The target is a thioredoxin-like fold domain-containing protein from Eggerthellales: MGLFGKVFGKEEKKSCCEMEIVEVPEGEQASTTCDCGGACDASGEDLVTLTVLGPGCKRCHQLNDNAQEAAKKANGKVSVDYVTDPAAIANAGIMSTPALLVNGKVVSQGKVLSSDEIASLI

The starting design is a 70-residue minibinder: SDELARKLIRLLRHNAREMRNNLDDYPEEAMIKAADSARRVAREASDEKLRRDLYELVKDFEELIERKRN

Predicted structure:
């Protein structure tokens, strides 16, 4: 009976795809194996990503805190990233920090939006 | 690329002005990252003027770091 535990792992793992269930054979359930997808795209879920960009100043931290609070008001499905690398900030087309992106789109530059304002944009 | 270099120059000129005027609001790490990014992009840029502008920014941020340490 030694294999048993695995089977149930099914429910506890896989995702990809239910993936991998895939390489089953021994793995009959495959891959699916990525956690990358983590889901993120595995099911076409509607995840909103807020991205705060700035060099790490006080205003940048306040915008990040406000974005985190707005994400809590959204009851889940919102991810908040904080980008401080100047080349990445410039590549996004930002010319004044702090800035906020919603799903990659610039919605604000050079201001500290409140959590309520951010919540209304998501 | 040279397009990234132009964008980075505009951003870093703004950041250097803000940091110069509000030195206490910015951590030294931000100035270090700015200088490092400018050096990296300068090495990849093909236009000599863009490289020169980026190296001037490197010096500006190094000066800000020295001010912060003093």
């Amino acid at each position: 009976m030694g294999l048993f535990g695995k089977v149930f792992g099914k429910e506890e793992k896989k995702s990809c795809c239910e993936m991998e269930i895939v390489e089953v054979p021994e793995g009959e359930q495959a891959s699916t194996t990525c956690d990358c997808g983590g889901a993120c795209d595995a099911s076409g879920e509607d995840l909103v990503t807020l991205t705060v960009l700035g060099p790490g100043c006080k205003r940048c931290h306040q915008l990040n805190d406000n974005a985190q609070e707005a994400a809590k008001k959204a009851n889940g499905k919102v991810s908040v990233d904080y980008v401080t690398d100047p080349a990445a900030i410039a590549n996004a087309g930002i010319m004044s920090t702090p800035a906020l992106l919603v799903n990659g789109k610039v919605v604000s530059q050079g201001k500290v939006l409140s959590s309520d304002e951010i919540a209304s944009l998501i | 690329s040279d397009e990234l270099a132009r964008k980075l120059i505009r951003l870093l000129r703004h950041n250097a002005r803000e940091m110069r005027n509000n030195l206490d609001d910015y951590p030294e790490e931000a100035m270090i990252k700015a200088a490092d990014s400018a050096r990296r992009v300068a090495r990849e840029a093909s236009d000599e003027k863009l490289r020169r502008d980026l190296y001037e920014l490197v010096k500006d941020f190094e000066e800000l770091i020295e001010r912060k340490r003093n």

The site spans target loop residues P55 to K58, a stretch from T84 to N91 that runs into a helix, and a loop around M95 and S96. All structures and binding effects described here are inferred by computation, not observed in experiments.

The binder's first helix lays L4, K7, L8, R10, L11 and H14 across the target surface between P86 and S96. Binder loop residues D25, Y26 and P27 meet the target's P55 loop. On the binder's second helix, A30 rests on target P55, while K33, S37 and R40 make polar contacts with target T84 and D85. Mutations are always in the binder, and each trial is compared with the baseline, the best design so far.

## Trial 1: positions 4 and 30

L4Y with A30L is predicted to weaken binding greatly. In the baseline, binder L4 lies against target N91 and binder A30 against target P55. Both side chains grow, so crowding is plausible, but the variant cannot be placed reliably on the target.

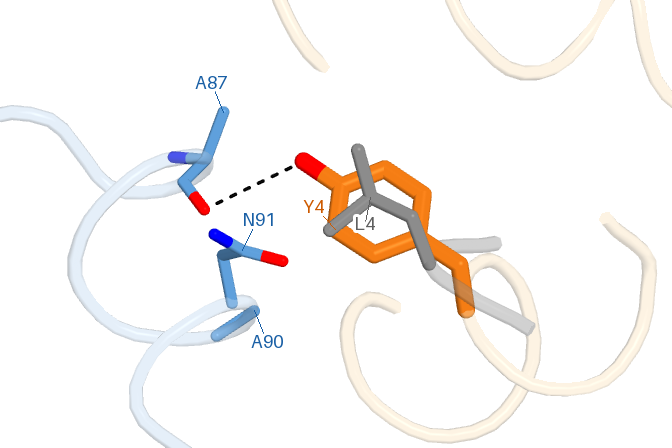
L4Y, with the old side chain in gray, the new one in orange, and target A87, A90 and N91 in blue. Dashes in these pictures mark polar contacts in a single prediction; the discussion ignores those that don't recur across predictions.

## Trial 2: positions 33 and 37

K33Y with S37R is predicted to strengthen binding, and both mutations enter the baseline. Binder Y33 gives up lysine's hydrogen bond to target T84 and lies along T84, D85 and P86. Binder R37 replaces serine's hydrogen bond to target D85 with a salt bridge, while binder R40 loses its own bridge to that aspartate. Binder N15 also gains a hydrogen bond to target T97. The broader packing, the new charge pairing or both may account for the gain.

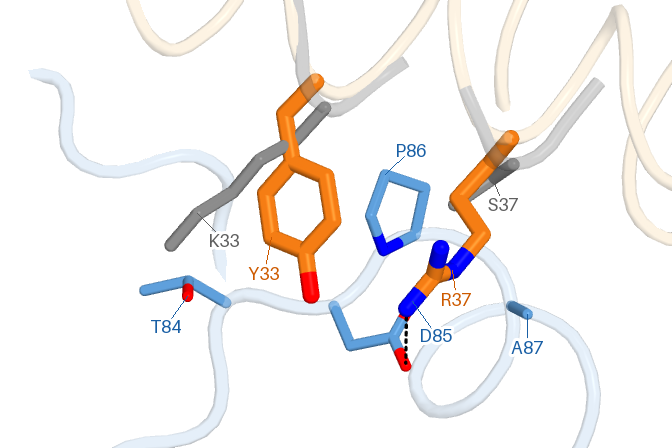
S37R and K33Y beside target T84, D85, P86 and A87.

## Trial 3: positions 4 and 24

L4G with D24E scores far below the baseline. Binder L4 only grazes target A87, A90 and N91, as binder D24 does target K58, so these contacts explain little, and the variant's placement is uncertain. Flexible glycine may destabilize the first helix.

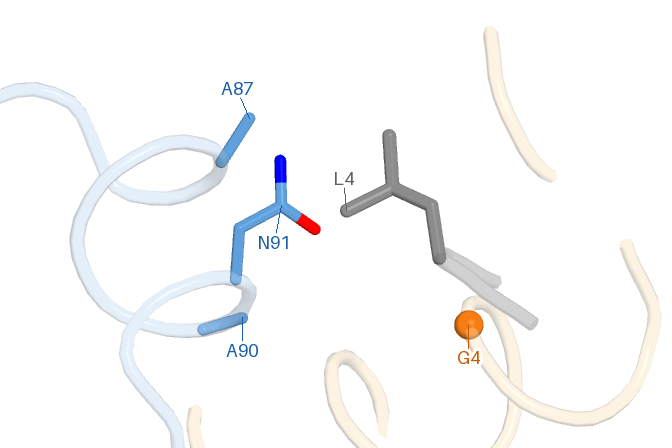
L4G near target A87, A90 and N91.

## Trial 4: positions 8 and 33

L8R with Y33K is expected to reduce affinity sharply. No dependable complex emerges. Binder L8 normally covers target P86 and A90, a nonpolar patch that probably suits a charged arginine poorly. Y33K also undoes part of trial 2.

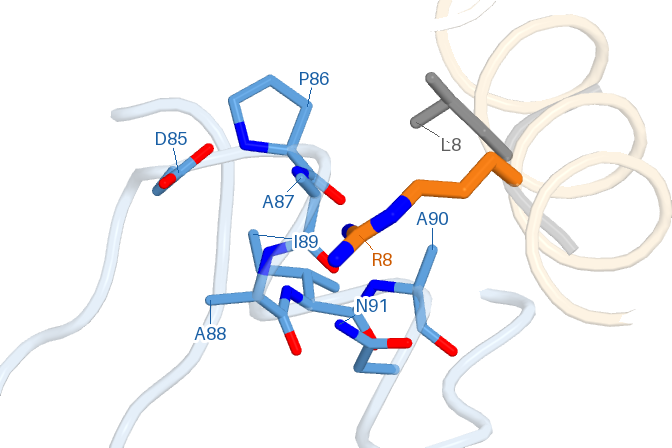
L8R overlaid on the baseline pose, with target D85 to N91.

## Trial 5: positions 8 and 10

L8N with R10Q is predicted to be very damaging. The original side chains contact target P86 and A90, and target M95, respectively. Their polar replacements offer less hydrocarbon surface, which may be why no convincing binding mode is found.

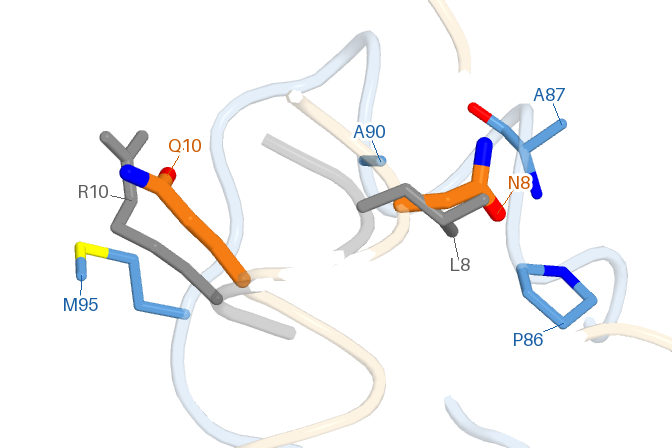
L8N and R10Q with target P86, A87, A90 and M95.

## Trial 6: positions 14 and 34

H14Y with A34S is predicted to be tolerated, scoring about level with the baseline, and neither is kept. Binder Y14 retains histidine's contact with target S96 and adds packing on T97 and a hydrogen bond to its backbone. Binder S34, like alanine, only brushes target P86. The added contacts bring no clear net benefit.

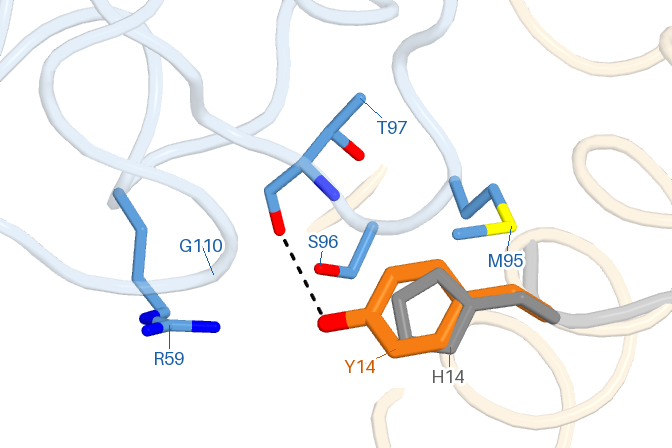
H14Y beside target M95, S96 and T97.

## Trial 7: positions 8 and 30

The variant with L8I and A30K is predicted to bind much worse. Its position on the target is unresolved. Isoleucine branches nearer the backbone than leucine and may fit target P86 and A90 less well, while lysine brings length and charge to alanine's place against target P55.

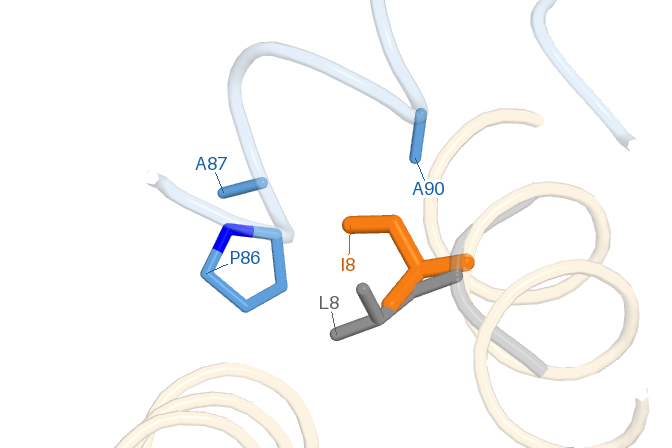
L8I overlaid on the baseline pose, near target P86, A87 and A90.

## Trial 8: positions 15 and 34

N15S with A34Q is predicted to weaken binding severely. Serine may be too short to keep binder N15's hydrogen bond to target T97, and glutamine may crowd the space beside target P86. Without a trustworthy model of the complex, both ideas remain tentative.

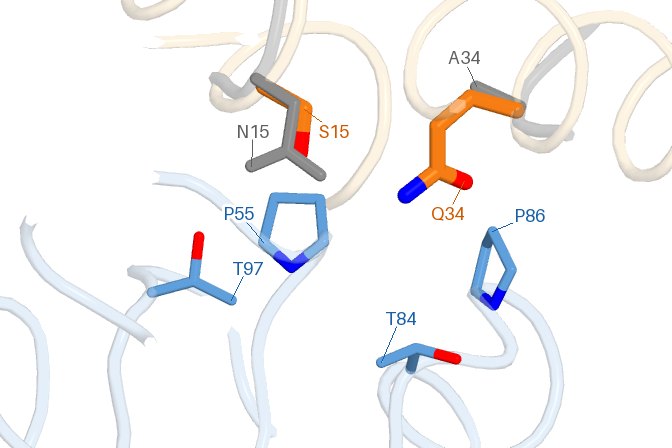
N15S and A34Q overlaid on the baseline pose, with target P55, T84, P86 and T97.

## Trial 9: positions 10 and 33

R10L with Y33R is expected to enhance affinity, and both join R37 in the baseline. Binder L10 keeps the contact with target M95, now pairing one nonpolar side chain with another. Binder R33 drops tyrosine's packing on target T84 and D85, stays on P86 and reaches the P55 backbone with a hydrogen bond. Binder R37 also gains contact with target A87. Either mutation could supply the benefit.

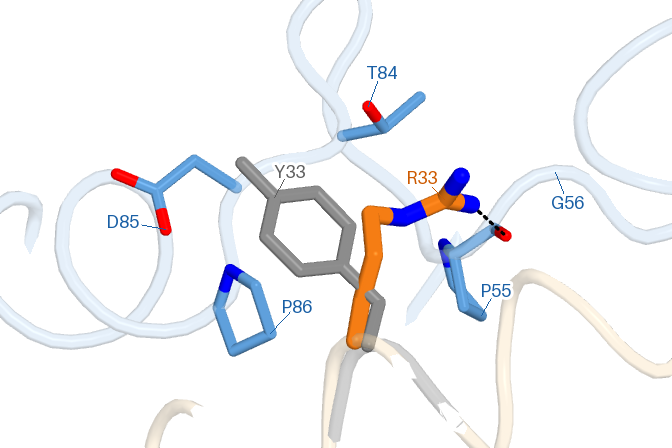
Y33R among target P55, G56, T84, D85 and P86.

## Trial 10: positions 4 and 34

L4Y with A34W scores far below the baseline. Binder Y4 touches target N91 as well as A87, and binder W34 meets target P55, P86 and I89 and hydrogen-bonds to the T84 backbone. However, binder K7 loses target A90, and binder H14 loses its baseline contacts with target M95 and the T97 backbone. The added bulk may displace the first helix, so that contacts gained locally are paid for elsewhere.

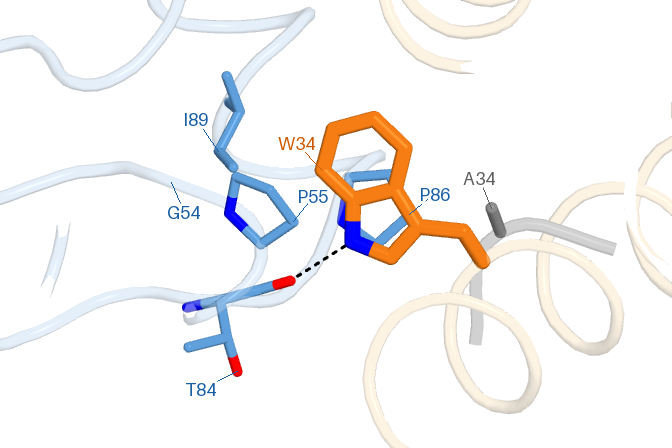
A34W with target P55, T84, P86 and I89.

## Trial 11: positions 25 and 26

D25E with Y26I is predicted to be highly damaging. Binder D25 lies against target K58 and shares a backbone-to-backbone hydrogen bond with it, whereas E25 only skims that loop. Binder I26 keeps target P55 but loses C57. Farther away, binder R33 switches its hydrogen bond from target P55 to T84, binder L11 loses target P86, and binder H14 loses its bond to target T97. This suggests that the loop helps position both helices.

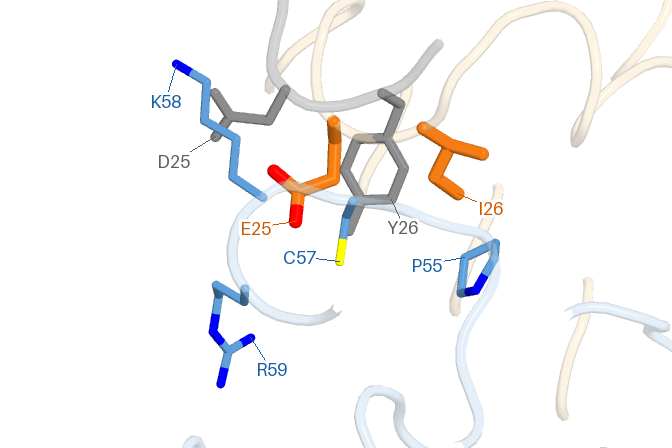
D25E and Y26I beside target P55, C57, K58 and R59.

## Trial 12: positions 4 and 25

L4A with D25A is expected to reduce affinity greatly. The mutations trim side chains that touch target A87 and K58, and no reliable bound arrangement remains. Alanine can still form a backbone hydrogen bond, but it offers no negative charge to the target's lysine.

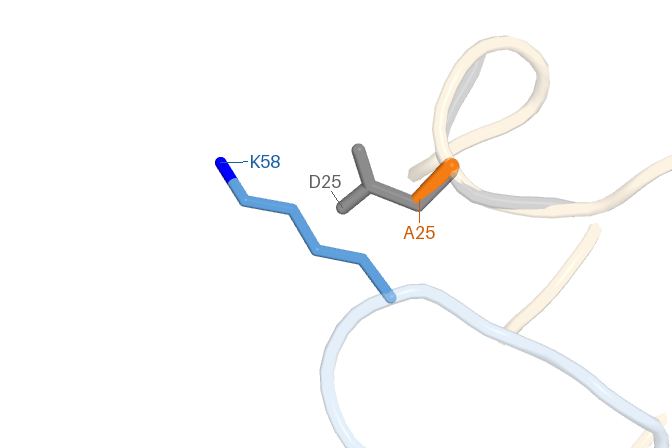
D25A overlaid on the baseline pose, beside target K58.

## Trial 13: positions 8 and 33

With L8Q and R33P, the design is predicted to bind far worse. The complex is too uncertain to read. Glutamine would put a polar group on target P86 and A90, while proline cannot reproduce arginine's hydrogen bond to target P55 and may distort the second helix.

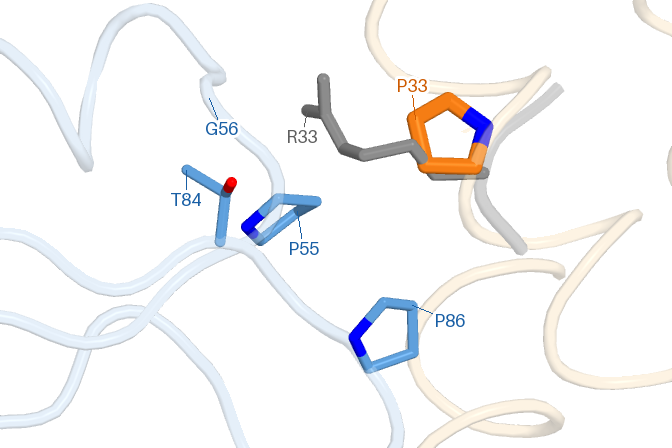
R33P overlaid on the baseline pose, with target P55, G56, T84 and P86.

## Trial 14: positions 11 and 33

L11P with R33S is predicted to weaken binding drastically. Binder L11 is central, touching target P86, I89, A90 and M95. Proline probably disrupts both this packing and the helix, and serine lacks arginine's reach toward target P55. The variant has no well-defined placement.

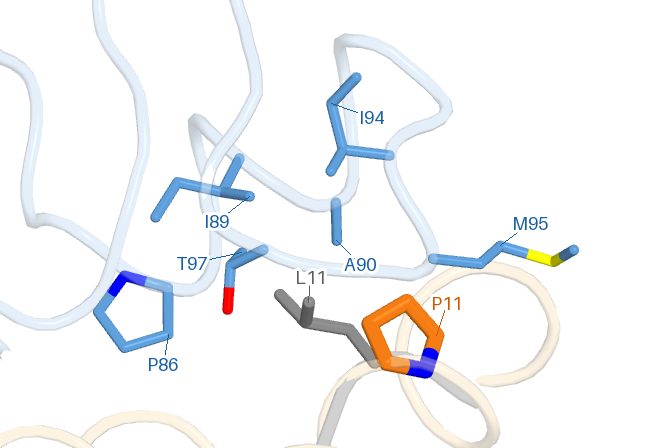
L11P overlaid on the baseline pose, among target P86, I89, A90 and M95.

## Trial 15: positions 4 and 30

L4I with A30L scores far below the baseline. Binder L4 touches target A87 in the baseline, but the variant's contacts cannot be trusted. A30L recurs from trial 1, suggesting little room against target P55, although position 4 changes both times.

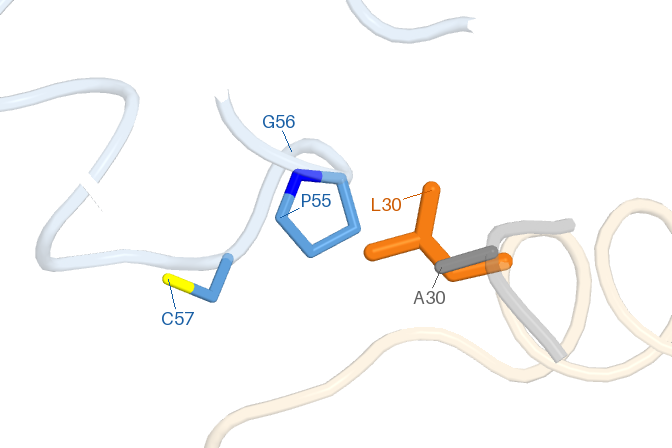
A30L beside target P55, G56 and C57.

## Trial 16: positions 10 and 33

L10R with R33P is predicted to be strongly damaging. Binder R10 still meets target M95 and binder P33 still meets target P86, but the hydrogen bond to target P55 disappears. Binder L4, H14 and P27 also lose target A87, M95 and G56, respectively. Such scattered losses would fit a helix distorted by proline, though the reversal at position 10 may contribute.

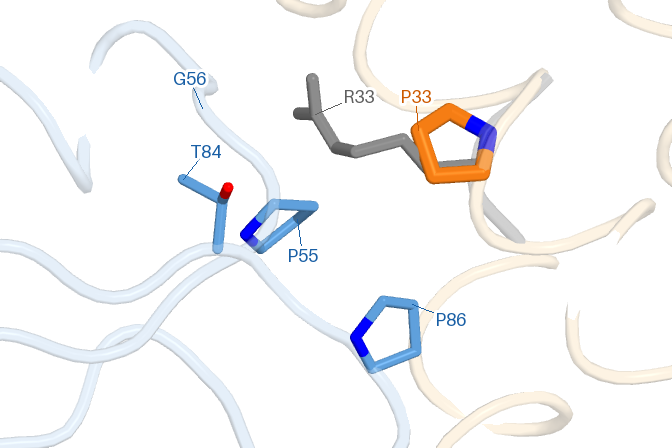
R33P with target P55, G56, T84 and P86.

## Trial 17: positions 11 and 14

L11F with H14Y is expected to reduce affinity. Binder F11 keeps target P86, I89 and A90 but trades M95 for T97. Binder Y14 also leaves target M95, while keeping S96 and the T97 backbone bond. Binder N15 exchanges its bond to target T97 for contact with P55, and binder D25 and A30 lose packing on target K58 and P55. The larger rings seem to shift the fit.

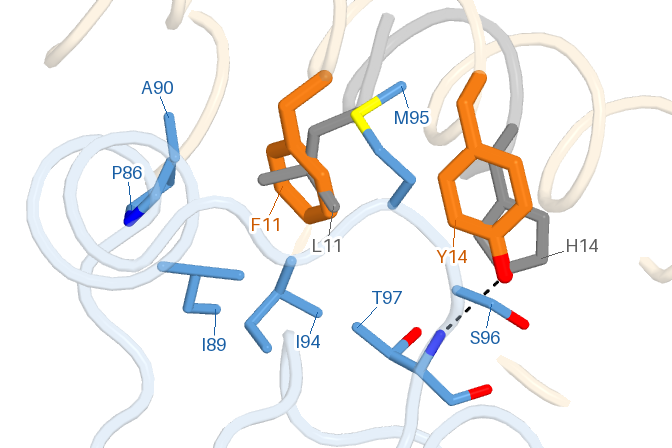
L11F and H14Y with target P86, I89, A90, M95, S96 and T97.

## Trial 18: positions 8 and 25

L8I with D25S is predicted to weaken binding greatly. No credible complex results. Isoleucine reshapes the surface facing target P86 and A90, and serine removes the charge beside target K58. Every replacement of binder L8 so far fares badly, though always alongside another mutation.

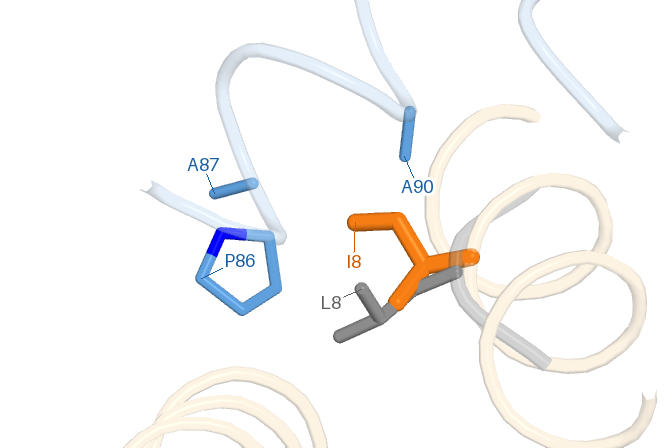
L8I overlaid on the baseline pose, beside target P86, A87 and A90.

## Trial 19: positions 14 and 70

H14Y with N70Q is predicted to be advantageous, and both are kept. Binder Y14 packs against target T97 in place of M95, retaining S96 and the T97 backbone bond. Binder position 70 has no lasting target contact before or after. Tyrosine may suit this loop, but its pairings in trials 6 and 17 bring no gain, so the contacts do not settle the cause.

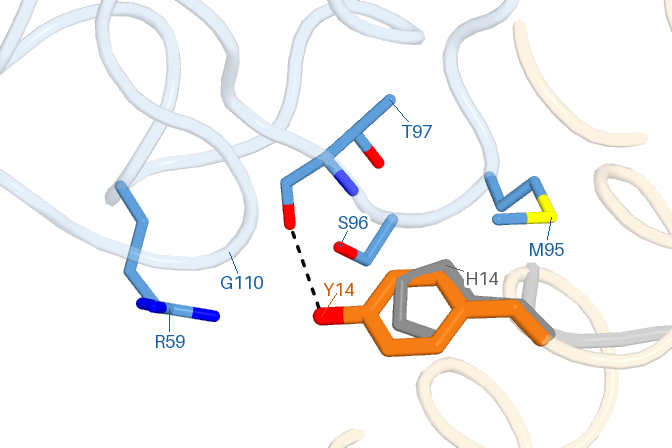
H14Y with target R59, M95, S96, T97 and G110.

## The final design

The best design carries R10L, H14Y, K33R, S37R and N70Q, and is predicted to bind far better than the start: SDELARKLILLLRYNAREMRNNLDDYPEEAMIRAADRARRVAREASDEKLRRDLYELVKDFEELIERKRQ

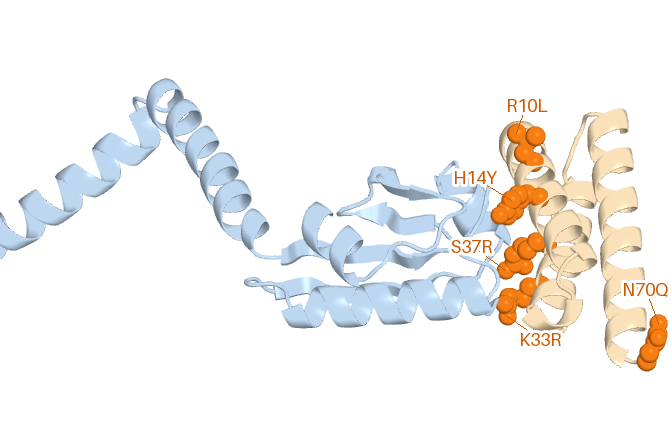
The final complex, with the target in pale blue, the binder in pale orange and side chains that differ from the start as orange spheres.

## What this target wants

The predictions favor a nonpolar face on the binder's first helix, with leucines at 8, 10 and 11 covering target P86, I89, A90 and M95. Beside it, they favor hydrogen bonds to target T97 from tyrosine or histidine at binder position 14 and asparagine at 15.

In the binder's loop, the favored designs keep D25 against target K58, and Y26 and P27 against target P55 to C57. On the second helix, they have small residues at 30 and 34, an arginine at 33 that reaches the target's P55 backbone, and another at 37 that pairs with target D85.

The predictions disfavor proline or glycine at the helical positions tried, polar or beta-branched residues at 8, bulk at 30 and 34, and replacement of binder L4, L11, N15, D25 or Y26. Because every trial changes two residues, each of these preferences is inferred from paired mutations.